Interviewer: The target is a glutamine amidotransferase type-2 domain-containing protein from the Terrabacteria group, possibly just one domain: MAPLNRDQLEQAMVEKFSAEPDESGQADLVCSKGYLGIAADRTQIKPAVKRLRSIHGYRFLVINRGDLFAANPATIGSKIGILDENGSLLKAADLPRRR

The starting binder is a 94-residue minibinder: MSILERLLAKLSSPNLEEDAREIVSLIFELKREVVEKGFSVEYVIKYFEERMKEIKSPARRFIMYTVLEYIIEGDDEDVDKEDFAEDLKKLAAQ

In silico complex, binder last:
Amino acid sequence: MAPLNRDQLEQAMVEKFSAEPDESGQADLVCSKGYLGIAADRTQIKPAVKRLRSIHGYRFLVINRGDLFAANPATIGSKIGILDENGSLLKAADLPRRR
Amino acid sequence: MSILERLLAKLSSPNLEEDAREIVSLIFELKREVVEKGFSVEYVIKYFEERMKEIKSPARRFIMYTVLEYIIEGDDEDVDKEDFAEDLKKLAAQ
């Protein structure tokens, strides 16, 4: 099965979670689960994680499942979660530590 | 025994969950050796890859790969030892 591109991943999150564009501009999308950052390929993972890092709330990197071994090192030691293209939870999120 | 050899032994052991905090300390120490003191990235990769060939568990190989990638390319900004240890335990429990 071919990986989904960025637009397809966004649409999947809209369909699964009623996600909407984040009007604040902090993330790509927002839904009841929290803030979503889309990374359609490995080159997008580090920038997406960096952007999510500054957000106060539950945060998820959204990937194609085949990229998990690139996403895991990028999110390890953080509260940032991971969702796949089907909306399946690959890593749980939690609230960031207070500053 | 070197930091690298100690880390690889711990990552391969059945006691990973009990040793998670010690493992994270070794990970951070090895990363400092690589980033700050010029320890060879190629040497780290070689030793990790050789040990991974010996590991039969796909989950354990995935953990080793995750750790290797963190050491050589990981951004350590906003990385917490306690969260790292918990992430390792969760991966080992899968």
């Amino acid at each position: 099965m071919a990986p989904l591109n960025r637009d397809q991943l966004e649409q999947a999150m809209v369909e699964k979670f009623s996600a909407e564009p984040d009007e604040s501009g902090q993330a790509d999308l927002v839904c009841s689960k929290g803030y979503l950052g889309i990374a359609a390929d490995r080159t997008q993972i580090k920038p997406a994680v960096k952007r999510l890092r500054s957000i106060h709330g539950y945060r998820f990197l959204v990937i194609n499942r085949g990229d998990l071994f690139a996403a895991n090192p990028a999110t390890i030691g953080s509260k940032i979660g991971i969702l796949d293209e089907n909306g399946s939870l690959l890593k749980a999120a939690d609230l960031p530590r207070r500053r | 025994m070197s930091i690298l050899e100690r880390l690889l032994a711990k990552l391969s052991s059945p006691n990973l969950e009990e040793d998670a905090r010690e493992i994270v300390s070794l990970i951070f120490e090895l990363k400092r050796e690589v980033v700050e003191k010029g320890f060879s990235v190629e040497y780290v990769i070689k030793y990790f890859e050789e040990r991974m060939k010996e590991i039969k568990s796909p989950a354990r190989r995935f953990i080793m790969y995750t750790v290797l990638e963190y050491i050589i390319e990981g951004d350590d900004e906003d990385v917490d030892k306690e969260d790292f240890a918990e992430d390792l335990k969760k991966l080992a429990a899968q």

Where do they meet?

Designer: Binder helices 4 and 5 and their connecting loop cover target P73, I76 and G77, with acidic side chains reaching target K46, R53, K79, K91 and R97. Every complex here is modeled, so the binding outcomes are predictions rather than measurements.

Interviewer: If we make binder mutations R21P and D83T, do we lose affinity?

Designer: No, we're predicted to gain it. On helix 5, D83 forms salt bridges with target K79 and R97. T83 trades them for a hydrogen bond to K79 and packs against G77 and S78, while binder T66 gains contact with target I76. Position 21 has no steady contact either way. Threonine's fit may explain the gain, though neither mutation is isolated. This becomes the template, our best design so far.

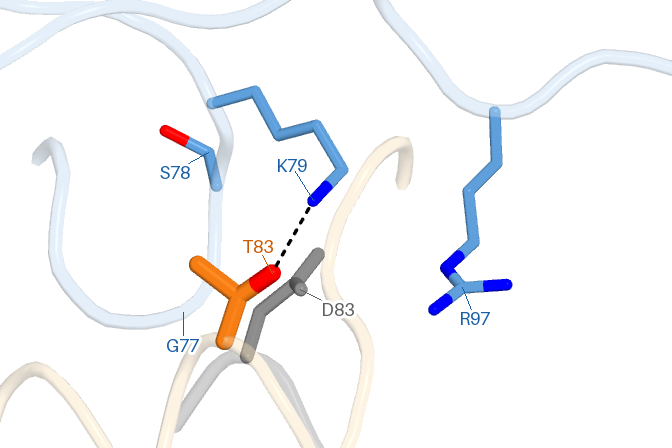
D83T near target G77, S78, K79 and R97, with the old side chain gray, the new orange and target residues blue. These views use one predicted model apiece and draw its polar contacts as dashes; the text follows the consensus of the predictions, so the two can differ.

Interviewer: What's the likely effect of E77A, V79M, F84Y and D87H?

Designer: Likely a large loss in predicted binding, with no reliable placement on the target. In the template, these positions touch target R53, I76, G77 and K91. Removing D87's salt bridge to K91 could hurt, but the causes can't be separated.

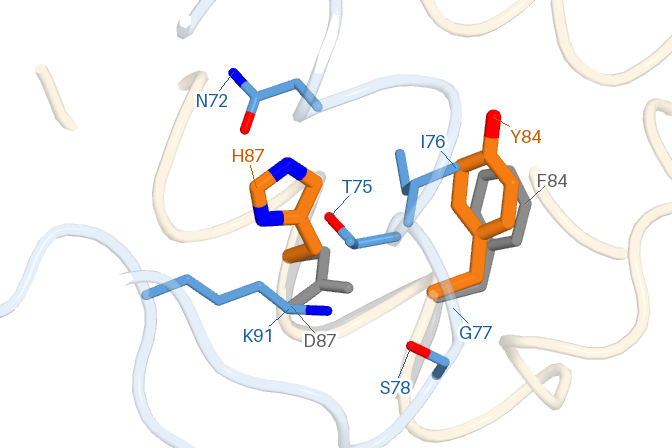
D87H and F84Y laid onto the earlier pose, near target I76, G77 and K91.

Interviewer: Does K90R undermine what the template already does well?

Designer: No, it's predicted to build on it. Lysine at this helix 5 position has no steady contact, whereas arginine packs against target K91. Its broad guanidinium group may add enough contact to outweigh their like charges. R90 joins the template.

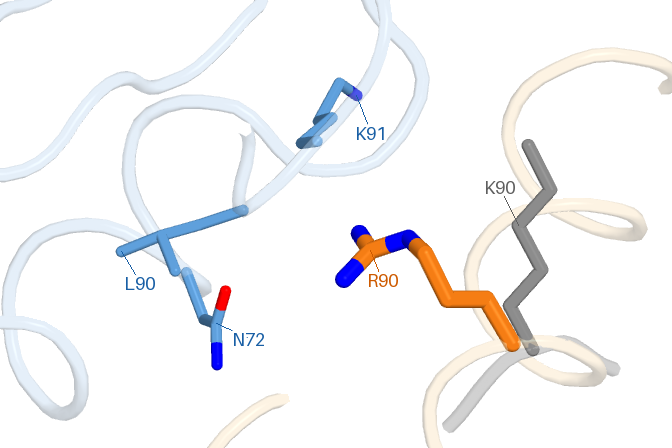
K90R near target N72, L90 and K91.

Interviewer: Does trying E69K, E73N, D78E and R90K compromise binding?

Designer: Yes, severely, in the prediction. K69 still meets target P73, but N73 reduces a salt bridge with target K46 to a hydrogen bond. E78 loses the bridge to target R59, binder D75 loses target R53, and K90 loses contact. This basic surface probably needs acids of the right reach.

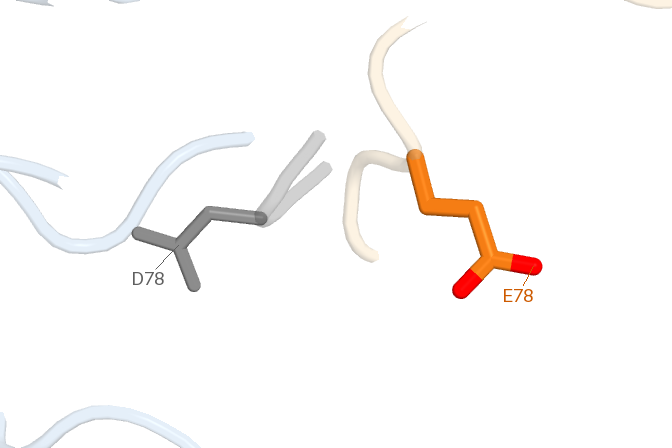
D78E, with the old binder laid onto the new pose and no target residue close enough to draw.

Interviewer: If we make F84H, do we lose affinity?

Designer: Yes, predicted affinity falls. On helix 5, both rings pack against target I76 and G77, but binder D78 loses its packing with target R53. Smaller, more polar histidine probably suits this nonpolar patch less well.

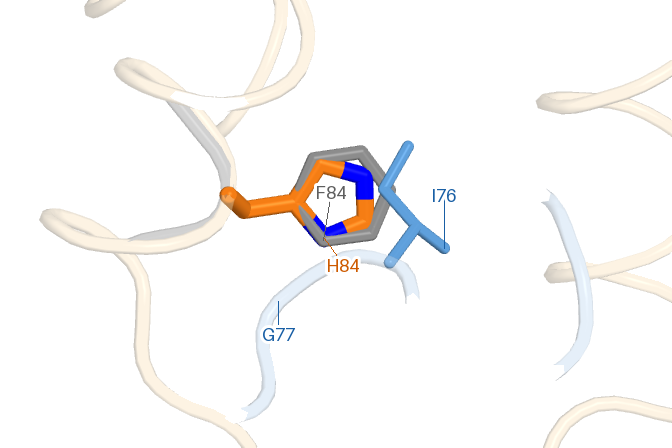
F84H beside target I76 and G77.

Interviewer: What should we expect from Y70F with L91I?

Designer: The prediction is a loss in binding. On helix 4, F70 keeps tyrosine's contact with target I76, while I91 settles against target N72, which leucine only grazes. Binder D75 loses packing with target R53, and T83 with target S78. These subtle substitutions may shift the binder's seating.

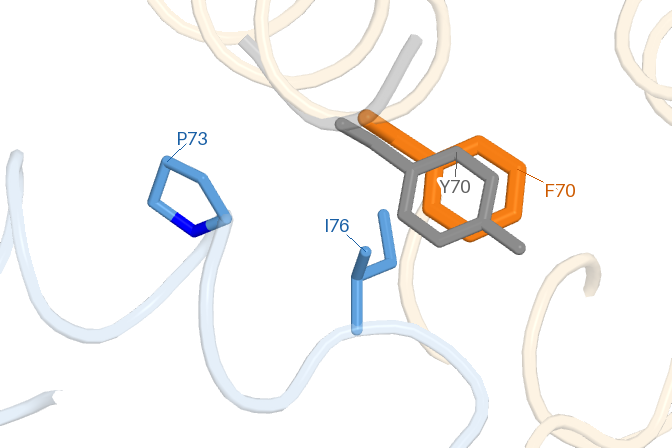
Y70F near target P73 and I76.

Interviewer: Do K46R, F62M, Y65S and K89R undermine the template?

Designer: No, they improve its predicted binding. Binder positions 46 and 89 have no steady contact before or after. On helix 4, M62 and S65 give up aromatic packing against target F69, and M62 only brushes target N72. The contacts don't explain the gain. All four mutations carry forward.

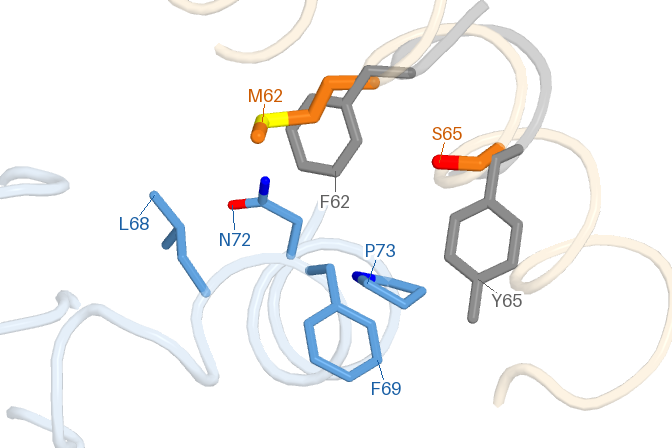
F62M and Y65S near target L68, F69, N72 and P73.

Interviewer: Is binding compromised by D80E, F84R, R90K and L91F?

Designer: Yes, heavily, by prediction, and no dependable complex emerges. In the template, D80 shares a backbone hydrogen bond with target G77, and R90 now bonds to target L90's backbone. Putting arginine against nonpolar target I76 is one plausible problem among several.

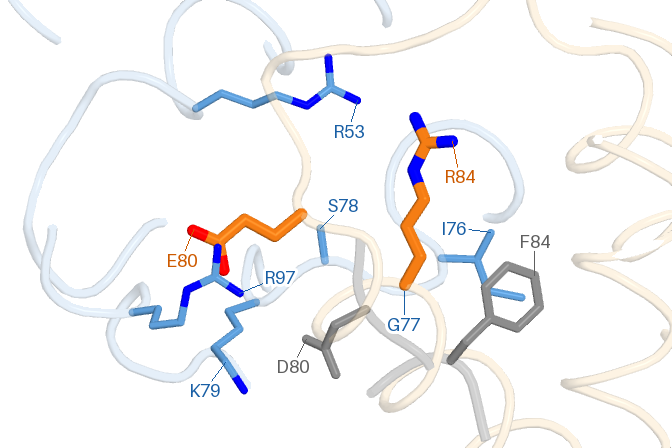
D80E and F84R laid onto the earlier pose, near target I76, G77, K79 and R97.

Interviewer: With E73D, D75E, E77R and D80S, do we lose affinity?

Designer: Yes, modeled affinity drops. D73 keeps the salt bridge to target K46, and S80 the backbone bond to target G77. But in the binder's loop, E75 loses the bridge to target R53, while R77 loses a backbone hydrogen bond to that arginine and brings positive charge beside it. Poorer pairing there is a plausible cause.

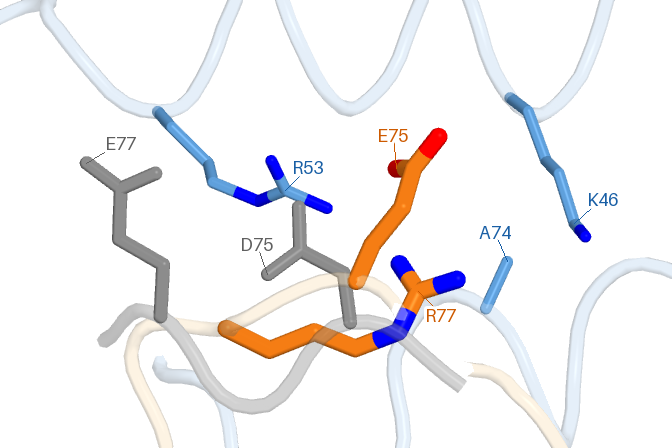
E77R and D75E near target K46, R53 and A74.

Interviewer: What's the likely effect of E69M, Y70F, D87Q and R90K?

Designer: Binding is predicted to be much weaker. M69 and F70 still pack against target P73 and I76. Neutral Q87 hydrogen-bonds to the backbone of target G77 and S78 but loses the salt bridge to K91. K90 loses contact, and T83 loses its bond to target K79. The extra backbone bonding apparently can't compensate.

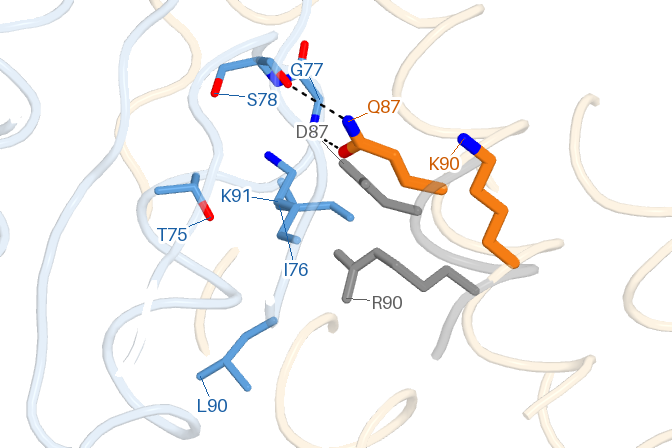
D87Q and R90K near target G77, S78, L90 and K91.

Interviewer: Does F84I undermine the template's hold on the target?

Designer: Yes, it's expected to. Isoleucine still touches target I76 and G77, and binder M62 gains contact with target F69. Taken with the histidine result, this suggests position 84 needs phenylalanine's broad, flat shape as well as its nonpolar character.

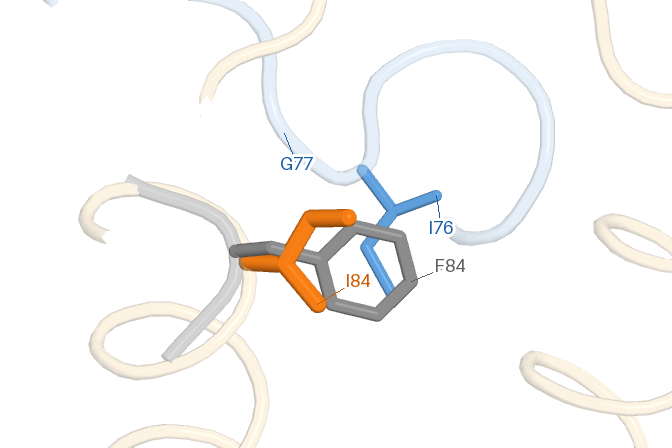
F84I beside target I76 and G77.

Interviewer: Do E77W and T83Y compromise binding?

Designer: Yes, the predicted loss is large. W77 spreads across target R53, A74, T75 and S78, but loses the backbone hydrogen bond to R53. Y83 packs against target K79 without threonine's hydrogen bond. Added bulk seems a poor substitute for these polar contacts.

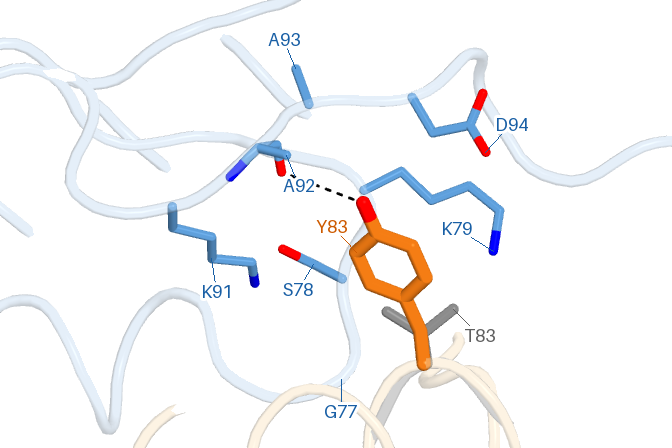
T83Y near target G77, S78, K79 and K91.

Interviewer: If we make D87L and R90Q, do we lose affinity?

Designer: Yes, predicted affinity falls sharply, and the binder's position becomes uncertain. Leucine's side chain can supply neither D87's salt bridge to target K91 nor its hydrogen bond to target G77. Glutamine also removes R90's guanidinium, so either mutation could contribute.

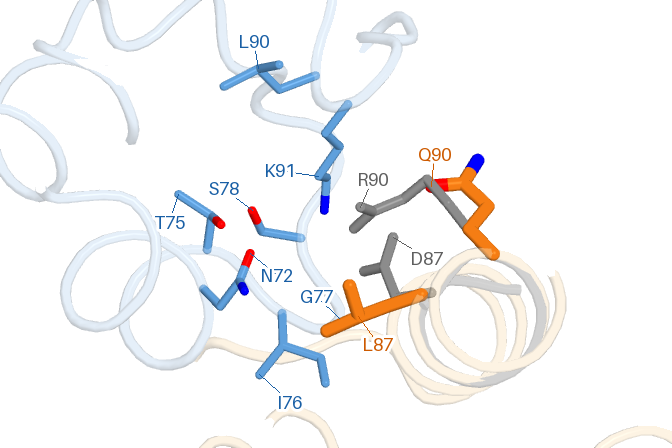
D87L and R90Q laid onto the earlier pose, near target G77, L90 and K91.

Interviewer: What would E69V, Y70L, F84I and R90Q likely do?

Designer: They're expected to weaken binding greatly. V69 and L70 keep their target partners, P73 and I76, but I84 loses target G77. Q90 leaves target L90 and K91 for the backbone of A92. Binder E86 gains a salt bridge to target K79, yet T66 loses target I76. The smaller side chains probably cover the central patch poorly.

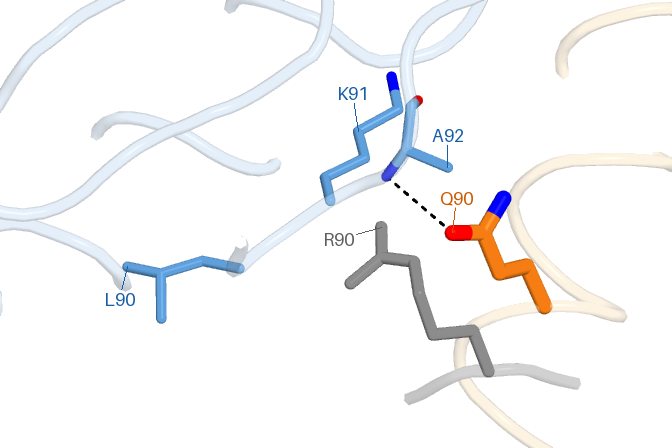
R90Q near target L90, K91 and A92.

Interviewer: Do T66E, V79L, D80E and D87Y undermine the template?

Designer: Yes, the prediction is far worse, with no trustworthy binding arrangement. Glutamate brings charge where T66 packs against target N72, P73 and I76, and tyrosine removes the acid facing target K91. The loop mutations beside target G77 may matter too.

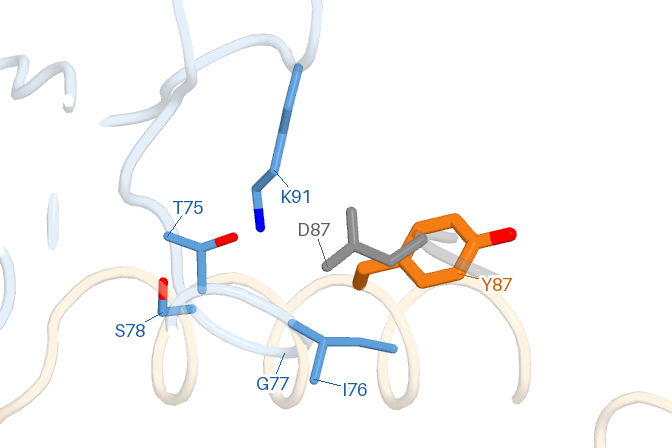
D87Y laid onto the earlier pose, near target I76, G77 and K91.

Interviewer: Does S40D compromise binding?

Designer: No, it roughly matches the template in the prediction. Neither serine nor aspartate at this loop position steadily touches the target, which probably explains the tolerance. The template keeps S40.

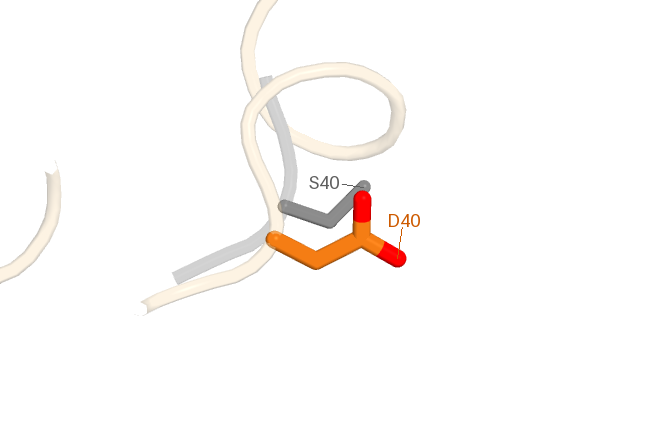
S40D, with no target residue close enough to draw.

Interviewer: With T66Y, E69Y, Y70L and D78Q, do we lose affinity?

Designer: Yes, computed affinity falls steeply. Y66 and L70 retain their contacts, and Y69 extends to target K46 and A74. But Q78 gives up the salt bridge to target R59, despite bonding to R53's backbone, and binder V79 loses target G77. The larger rings may displace the loop.

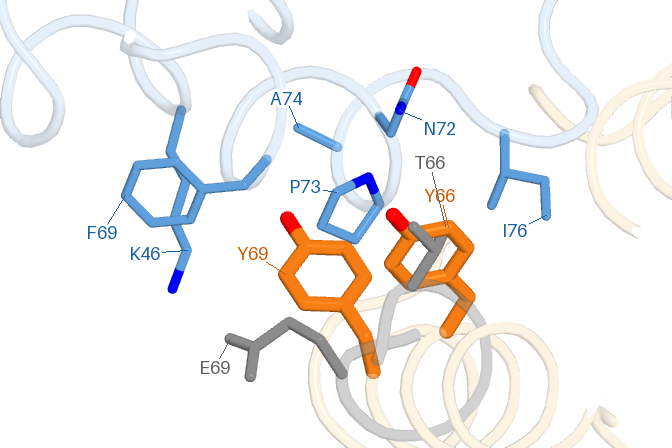
T66Y and E69Y near target K46, N72, P73, A74 and I76.

Interviewer: What's the likely effect of Y70W, D75E, V79H and D80Q?

Designer: Likely a large loss in modeled binding, with no convincing fit to the target. Every side chain grows, at positions that meet target I76, R53 and G77 in the template. Crowding is plausible, but remains an inference.

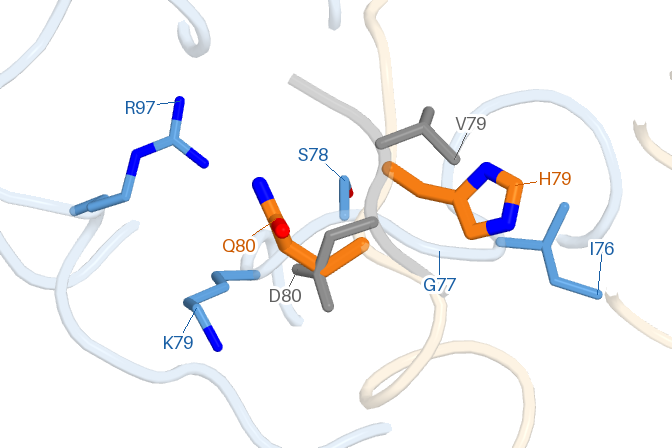
D80Q and V79H laid onto the earlier pose, near target I76, G77, K79 and R97.

Interviewer: Which design comes out best overall?

Designer: The template from trial 7, carrying R21P, K46R, F62M, Y65S, D83T, K89R and K90R. It has a confidently modeled interface and is predicted to bind far better than the start: MSILERLLAKLSSPNLEEDAPEIVSLIFELKREVVEKGFSVEYVIRYFEERMKEIKSPARRMIMSTVLEYIIEGDDEDVDKETFAEDLRRLAAQ

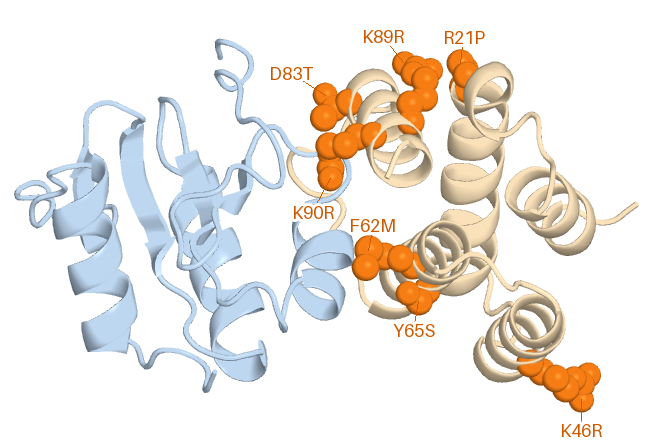
The final complex, target pale blue and binder pale orange, with side chains that differ from the start as orange spheres.

Interviewer: What does this target want from a binder?

Designer: The predictions favor close packing over target P73, I76 and G77 by binder T66, E69, Y70, V79 and F84, with D80's backbone bonded to G77. Around that, they favor acids: binder E73 for target K46, D75 and E77 near R53, D78 for R59, and D87 for K91. Small, polar T83 suits target K79, and R90 suits target L90 and K91.

The evidence is clearest for phenylalanine at 84 and arginine at 90, where single mutations isolate the effect. From the grouped mutations, the predictions more tentatively advise against removing or lengthening those acids, putting positive charge beside target R53, or crowding the interface with larger rings.